Substitutions in a nanobody against a bacterial acyl-CoA thioesterase

An arginine on a short loop between two strands marked the site on the target, a bacterial acyl-CoA thioesterase. All structures and outcomes here were model predictions, not experimental results.

Target sequence: MAVSEYRLRRRVQFYETDAAGIVHFSWFFRYMEEAEHALWREAGLSIHPPGAVIGWPRVAASFDFNRALRFEDEFEVRLRIADMTRRIIRYSCLLTKDEEQIATGTMTIACVRKGPTMRAIDIPDEIAKRLRADD

Starting nanobody: EVQLQASGGGLVQPGGSLRLSCAASGIIVSRYSNSWYRQAPGKQREVVATILRDGFTIYQDSVEGRFTISRDMAKNTVYLQMNSLKPEDTAVYFCNAYSYRRGKYDYWGQGTQVTVSS

Computed backbone of the complex, before any changes:
């Protein structure tokens, strides 16, 4: 039941491309987030369930871009949990098209209690036990 | 068996620098996420800096830009370089090694006192 990885298959939509005919860089972050949400669903979790008192703000995200994606390209987003601390989850992300590397990325989220000021807290055991960093 | 030995604390004037060291035995520090915590009198222990297994670092807002966490793999030691120290940095500092993979591993060192005072 512990989940460490998810592979999201996608096809580039026209609205994701820019005037140069390639996917605008900002969409890579959205693809990564789609894969994250799917990873949580695979674990039997929702990252934002109704009435949640726990939040998961992004504290860092990055991409290195190697190749462009164009309208109608089919690609895969491979999201992995690279590390977990008591309060932090860090993902690594690899995008490929036909086994060719398109981009690599990272994203780090923190567990917080929602309120007037977001306060960092330990990841609840019920969530932590369903996720696993793989090495 | 597993030991984390924190050292390098002391008395320093505002604006000064200190380097804390956390020497480990019984584990390899790079296989864990490593953190420095601090606890001021009458306050709860709080995380100050964390370095993840891949080297990614996370800092408490109040110390970002002034403190640097790092590791020396050859010495199996985690460091906290503390620059531009302020009176509010006065606390006992603790090092921690944490891993949640096939089980929960949570090791703590003893504290080292940092006092920033004129």
């Amino acid at each position: 039941m512990a989940v460490s990885e998810y592979r999201l298959r996608r096809r580039v939509q026209f609205y994701e491309t820019d005037a140069a005919g390639i996917v605008h860089f900002s969409w890579f972050f959205r693809y990564m987030e789609e894969a994250e949400h799917a990873l949580w669903r695979e674990a039997g979790l929702s990252i934002h369930p109704p009435g949640a008192v726990i939040g998961w703000p992004r504290v860092a995200a990055s991409f290195d871009f190697n190749r462009a994606l164009r309208f109608e390209d089919e690609f895969e987003v491979r999201l992995r949990i690279a590390d977990m601390t008591r309060r932090i989850i860090r993902y690594s992300c690899l995008l490929t098209k036909d086994e060719e590397q398109i981009a690599t990325g990272t994203m780090t989220i923190a567990c917080v209690r929602k309120g007037p000021t977001m306060r960092a807290i330990d990841i609840p055991d019920e969530i932590a036990k369903r996720l696993r960093a793989d090495d | 068996e597993v030991q984390l030995q924190a050292s390098g604390g002391g008395l320093v004037q505002p604006g000064g620098s200190l380097r804390l060291s956390c020497a480990a035995s019984g584990i390899i520090v790079s296989r864990y996420s490593n953190s420095w915590y601090r606890q001021a009198p009458g306050k709860q222990r709080e995380v100050v800096a964390t370095i993840l297994r891949d080297g990614f670092t996370i800092y408490q807002d109040s110390v970002e830009g002034r403190f640097t966490i790092s590791r020396d793999m050859a010495k199996n030691t985690v460091y906290l370089q503390m620059n531009s120290l302020k009176p509010e940095d006065t606390a006992v500092y603790f090092c921690n090694a944490y891993s949640y993979r096939r089980g929960k591993y949570d090791y703590w060192g003893q504290g080292t006192q940092v006092t920033v005072s004129s």

Residues were numbered sequentially along each chain, not by an antibody scheme. That arginine, target R86, initially formed a hydrogen bond with binder Y37 and a salt bridge with binder D106, while the nanobody's CDR2 lay across the neighbouring strands. Each mutant was made from, and compared with, the working design, meaning the best so far.

The predicted effect of R31F in CDR1, with G103E and K104F in CDR3, was a reduction in binding. None of the original residues had touched the target consistently, and the mutant could not be placed reliably, so contacts offered no explanation.

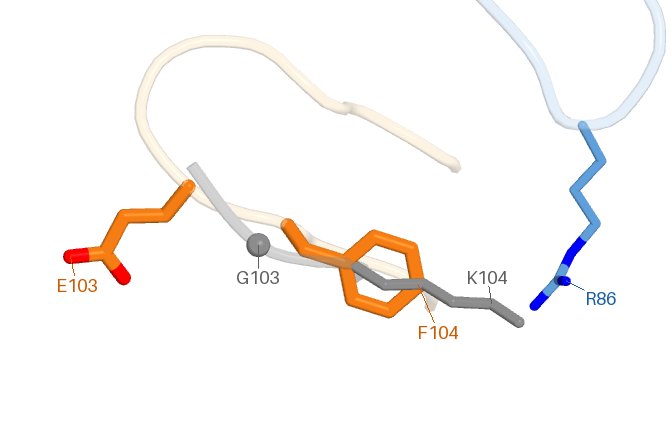
K104F and G103E near target R86, with old side chains gray, new ones orange and target residues blue. The close-ups each come from a single predicted structure, whose polar contacts are dashed; a bond that most other predictions lack is treated as absent in the text.

The mutant with S33Y in CDR1, T50H in CDR2 and Y98I in CDR3 came out as a weaker predicted binder. No dependable pose emerged. Binder S33 and T50 had only grazed target T85, while Y98 had rested against target T85 and R86. Larger rings at 33 and 50 may have crowded the strand.

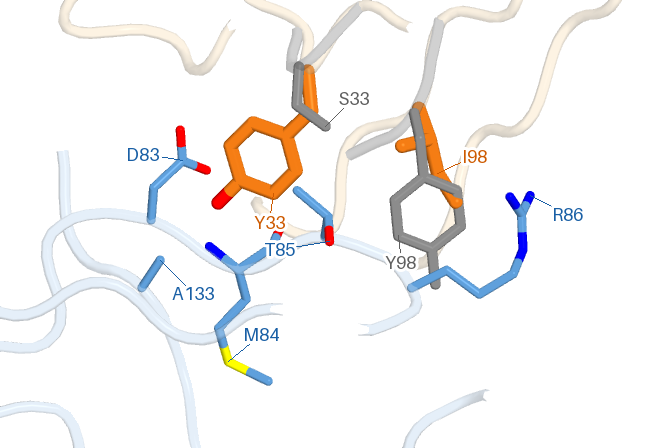
S33Y and Y98I, laid onto the earlier pose, beside target D83 to R86 and A133.

With Y98V alone, the nanobody was expected to bind far better. Valine kept the contact with target T85 but left R86. Binder Y100 moved off target A128 and made a backbone-to-backbone hydrogen bond with target A133, which binder R101 also reached. Framework V47 met target R87, although binder Y37 lost its hydrogen bond. Removing the bulky ring probably let CDR3 settle against the target's C-terminal tail. This mutant became the working design.

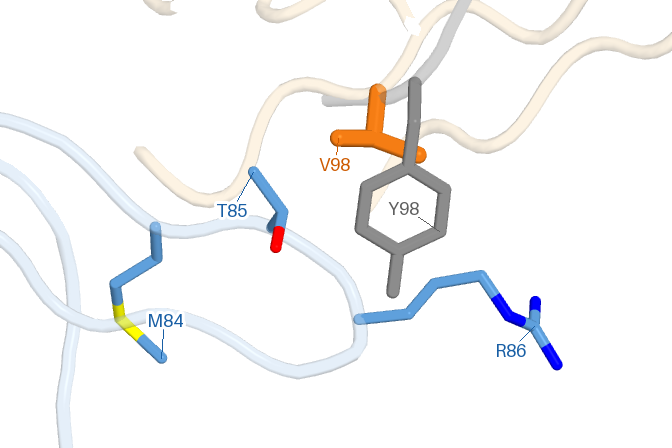
Y98V beside target M84, T85 and R86.

The effect of R53Y in CDR2 and R101Y in CDR3 was a large drop in predicted binding. Binder R53 had formed a salt bridge with target D83 and a hydrogen bond to the backbone of target A82, while R101 had leaned on target A133. The mutant's placement was uncertain. Tyrosine cannot replace that salt bridge, a plausible cause, though neither substitution was tested alone.

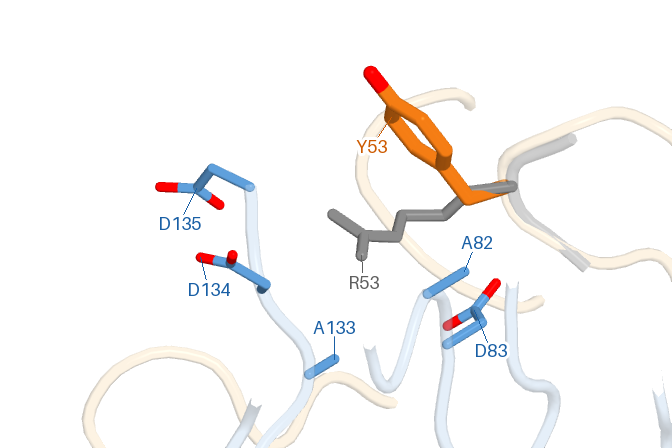
R53Y, laid onto the earlier pose, near target A82, D83 and A133 to D135.

For S33A with R101S, the computed verdict was an improved binder. Position 33 gave up a hydrogen bond it had by then formed with target D83, and the alanine only skimmed the strand. Binder S101 traded arginine's contact with target A133 for packing and a hydrogen bond at target D135. A small hydroxyl may have suited the acidic tail, but the credit could not be divided. Both substitutions were carried forward.

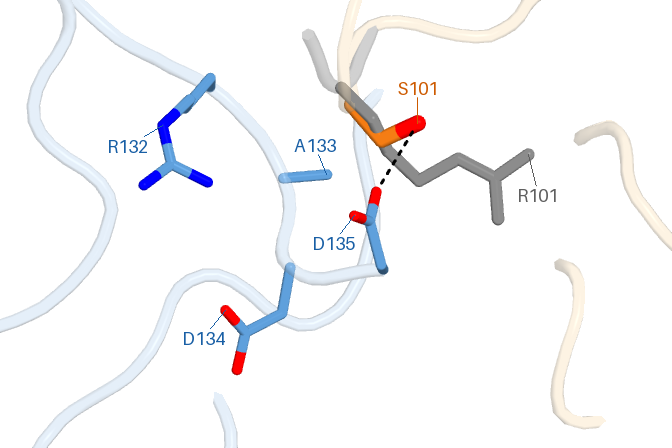
R101S beside target R132 to D135.

Carrying L52K and D54G in CDR2 and D106G in CDR3, the nanobody was predicted to bind far worse. Binder L52 had lain against target D83 and R90, and binder D54 and D106 had formed salt bridges with target R90 and R86, respectively. No credible complex resulted. Stripping away both acids while adding a positive charge near target R90 probably spoiled the charge match.

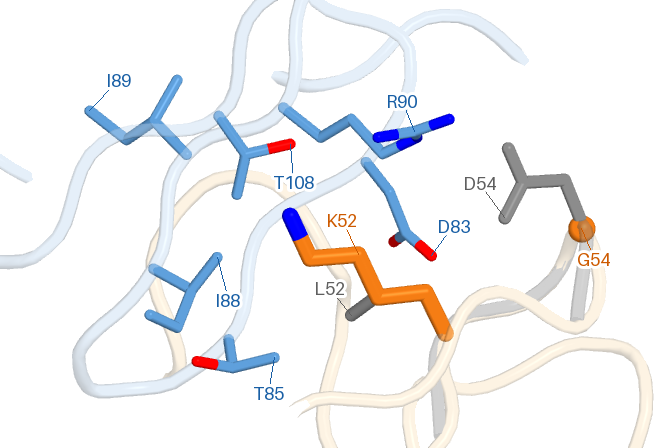
L52K and D54G, laid onto the earlier pose, near target D83, I88 and R90.

The modelled effect of I58F in CDR2 was a reduction in binding. Phenylalanine kept isoleucine's contact with target I88 and added target V59, but binder S101 no longer packed against target D135. The larger ring may have nudged the nanobody, gaining contact at one edge at the expense of the other.

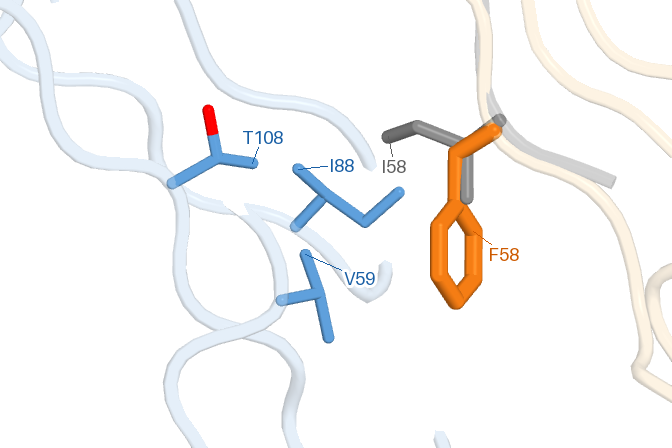
I58F among target V59, I88 and T108.

The mutant combining A33D, L52Q and D106E was a much weaker predicted binder. Its position on the target was unresolved. Aspartate at 33 would have brought a like charge near target D83, and glutamine replaced the leucine lying on target D83 and R90. Glutamate lengthened the acid paired with target R86. Any of these could have contributed.

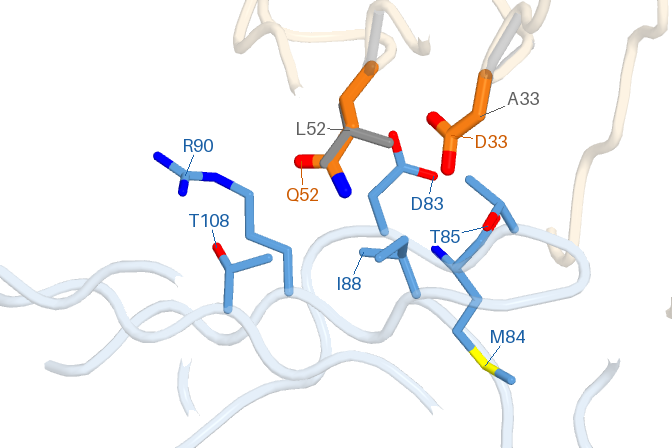
L52Q and A33D, laid onto the earlier pose, near target D83, T85 and R90.

With S101D, the nanobody was expected to bind far worse. Serine's hydrogen bond to target D135 gave way to two negative charges side by side. Binder K104 also came close to the like-charged target R86, and binder V98 lost a contact it had by then made with that arginine. Repulsion from the acidic tail was the likely origin.

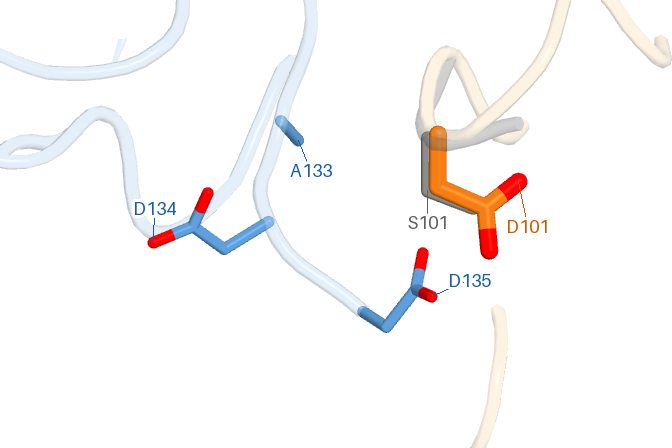
S101D beside target A133, D134 and D135.

The predicted effect of T50M and F56A in CDR2, with R102H in CDR3, was a large loss of binding. Methionine filled in against target T85 and I88. However, binder F56 had covered target A60, R90 and T108, whereas alanine merely brushed R90, and histidine hardly reached target D135, on which binder R102 had rested. These losses apparently outweighed the added packing.

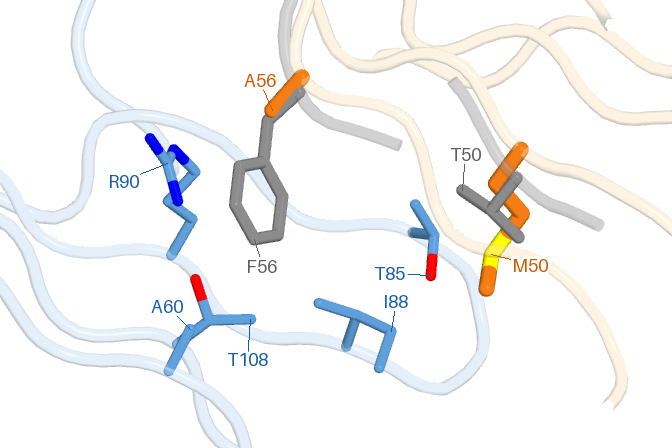
F56A and T50M among target A60, T85, I88, R90 and T108.

For T50N, D54K and Y100R, the computed verdict was a severely impaired binder. The pose shifted. Position 50 stayed in slight contact with target T85, but lysine at 54 lost the salt bridge to target R90 and found no lasting partner. Arginine at 100 gave up tyrosine's packing on target M84 and T85 and the backbone bond to A133, only grazing the tail. Both losses plausibly loosened the fit.

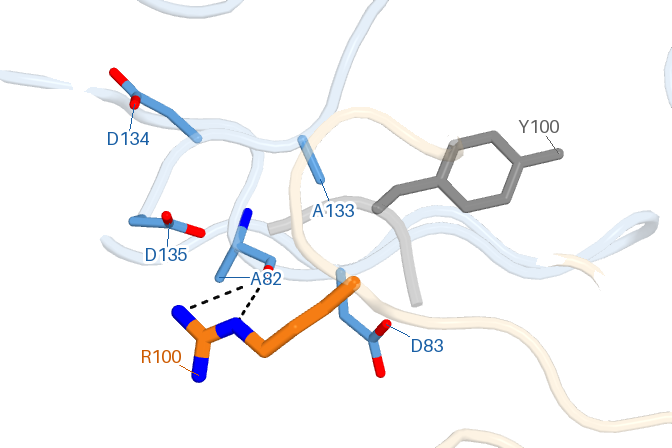
Y100R near target D83 and A133 to D135, with the old binder laid onto the new pose.

With T50G, V98E and K104Y, the nanobody was predicted to bind better. Glycine dropped a marginal contact with target T85. Binder E98 still packed on target T85, as valine had, and added a salt bridge to target R86 and a hydrogen bond to its backbone. Binder Y104 hydrogen-bonded to that arginine too, whereas lysine had only grazed target A128.

Binder Y37 regained its bond to target R86 and binder Y100 packed against it, while binder W108 withdrew. Binder S101 shifted from target D135 to A133. Surrounding the arginine with polar partners probably drove the gain, though no substitution was isolated. This mutant became the working design.

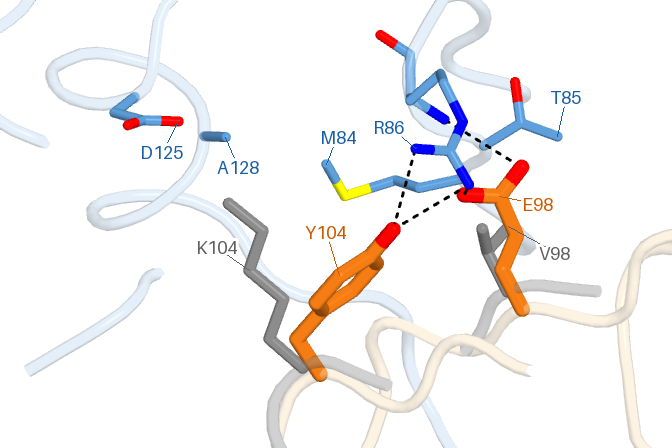
V98E and K104Y around target T85, R86 and A128.

The effect of E98N, S101M and R102V was a steep fall in predicted binding. No trustworthy pose was found. The mutant lacked the charges behind the salt bridges from binder E98 to target R86 and from binder R102 to target D135. It also put a long nonpolar side chain where serine had touched target A133. Either end of CDR3 may have lost its hold.

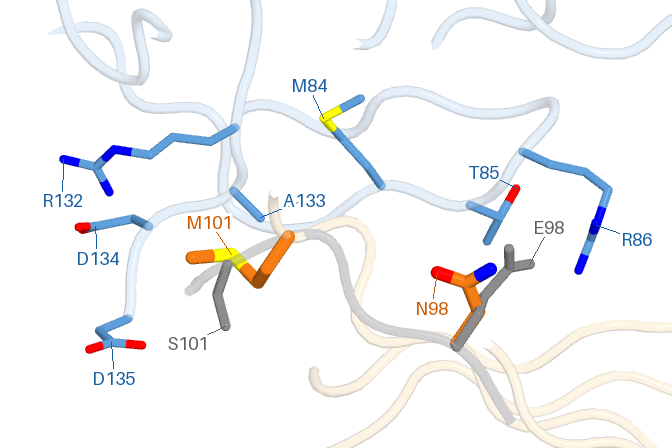
S101M and E98N, laid onto the earlier pose, near target R86 and R132 to D135.

The single mutant E98T came out as a much weaker predicted binder. It could not be positioned with confidence. Threonine is short and neutral, unable to reproduce glutamate's salt bridge to target R86, which suggested that this design relied on the acid. Similarly sized valine had served earlier, but among different neighbours.

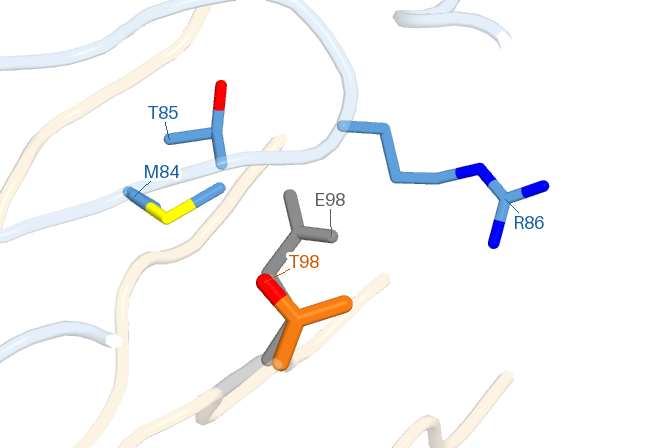
E98T beside target M84, T85 and R86.

With E98V, S101G and Y104R, the nanobody was expected to bind worse. Valine packed on target T85 and R86 without glutamate's polar bonds, and glycine kept only faint contact with the tail. Binder R104 turned from target R86 to K129 and the backbone of target A128 and L131. Binder Y37 exchanged its hydrogen bond to target R86 for packing, while binder L52 and I58 picked up target T85 and V59, respectively. The new contacts seemingly did not repay the bonds lost around the arginine.

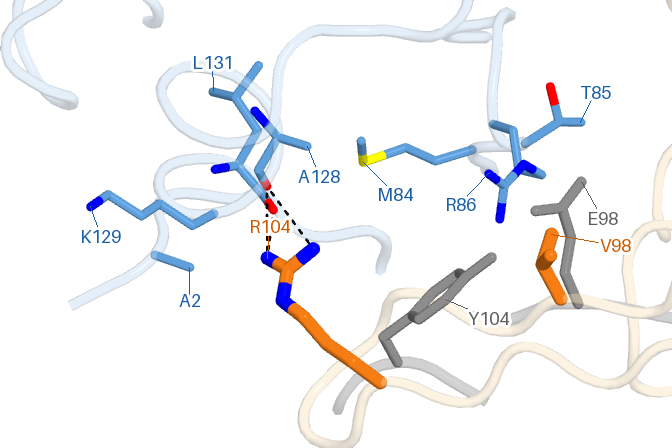
E98V and Y104R near target T85, R86, A128, K129 and L131.

The modelled effect of L52Y, D54N and Y100W was a large reduction in binding. The complex was poorly defined. Asparagine removed the charge paired with target R90. Larger side chains replaced binder L52, on target D83 and R90, and binder Y100, which had fitted against target M84 to R86. Crowding and the lost salt bridge were both plausible causes.

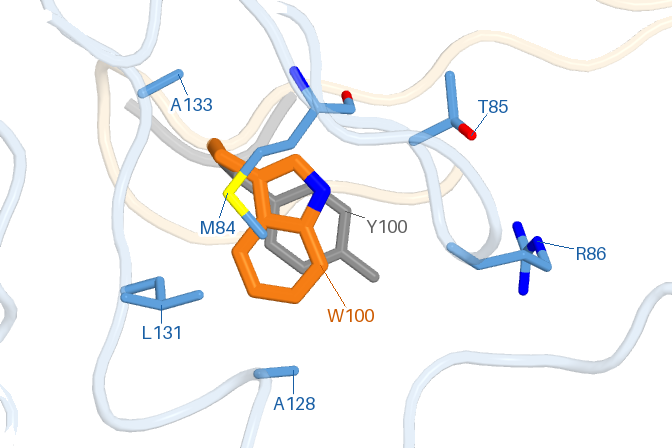
Y100W, laid onto the earlier pose, among target M84 to R86, A128, L131 and A133.

For F56R with I58F, the computed verdict was a badly impaired binder. No reliable pose remained. Arginine replaced the ring covering target A60, R90 and T108, bringing a like charge toward R90, and phenylalanine replaced the isoleucine on target I88. Since I58F alone had cost less in an earlier design, F56R probably added to the damage.

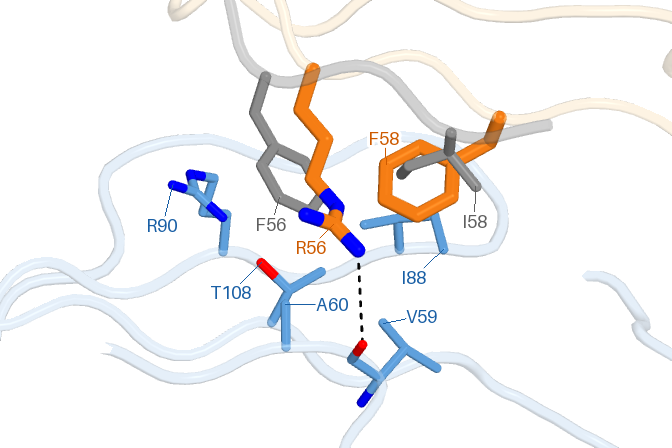
F56R and I58F, laid onto the earlier pose, near target A60, I88, R90 and T108.

The best design overall carried S33A, T50G, Y98E, R101S and K104Y. It had a confidently modelled interface and was predicted to bind far better than the start.

Final nanobody: EVQLQASGGGLVQPGGSLRLSCAASGIIVSRYANSWYRQAPGKQREVVAGILRDGFTIYQDSVEGRFTISRDMAKNTVYLQMNSLKPEDTAVYFCNAESYSRGYYDYWGQGTQVTVSS

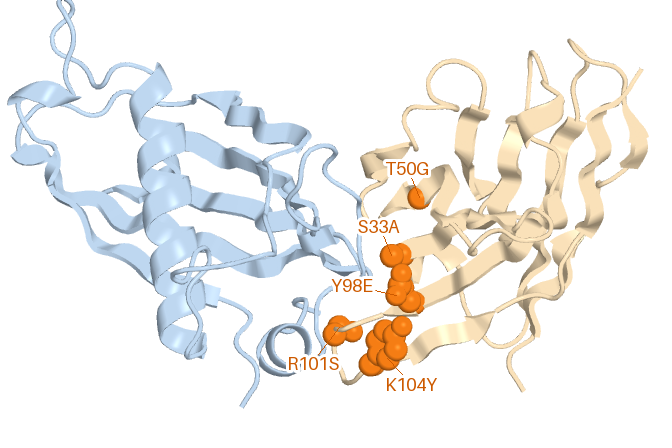
The final complex, target pale blue and binder pale orange, with side chains that differ from the start as orange spheres.

The predictions favored surrounding target R86 with acids and hydroxyls: binder E98, D106, Y37 and Y104. Along the strands they favored opposite charges, binder R53 for target D83 and binder D54 for target R90, with nonpolar cover from binder L52, aromatic F56 and the compact I58. Toward the tail they favored tyrosine at binder position 100, bonded through its backbone to target A133, a small neutral serine at 101, and arginine at 102 for target D135. Many of these preferences rested on combined substitutions. The clearest things to avoid, each tested alone, were an acid at binder position 101, phenylalanine at 58, and tyrosine or threonine at 98.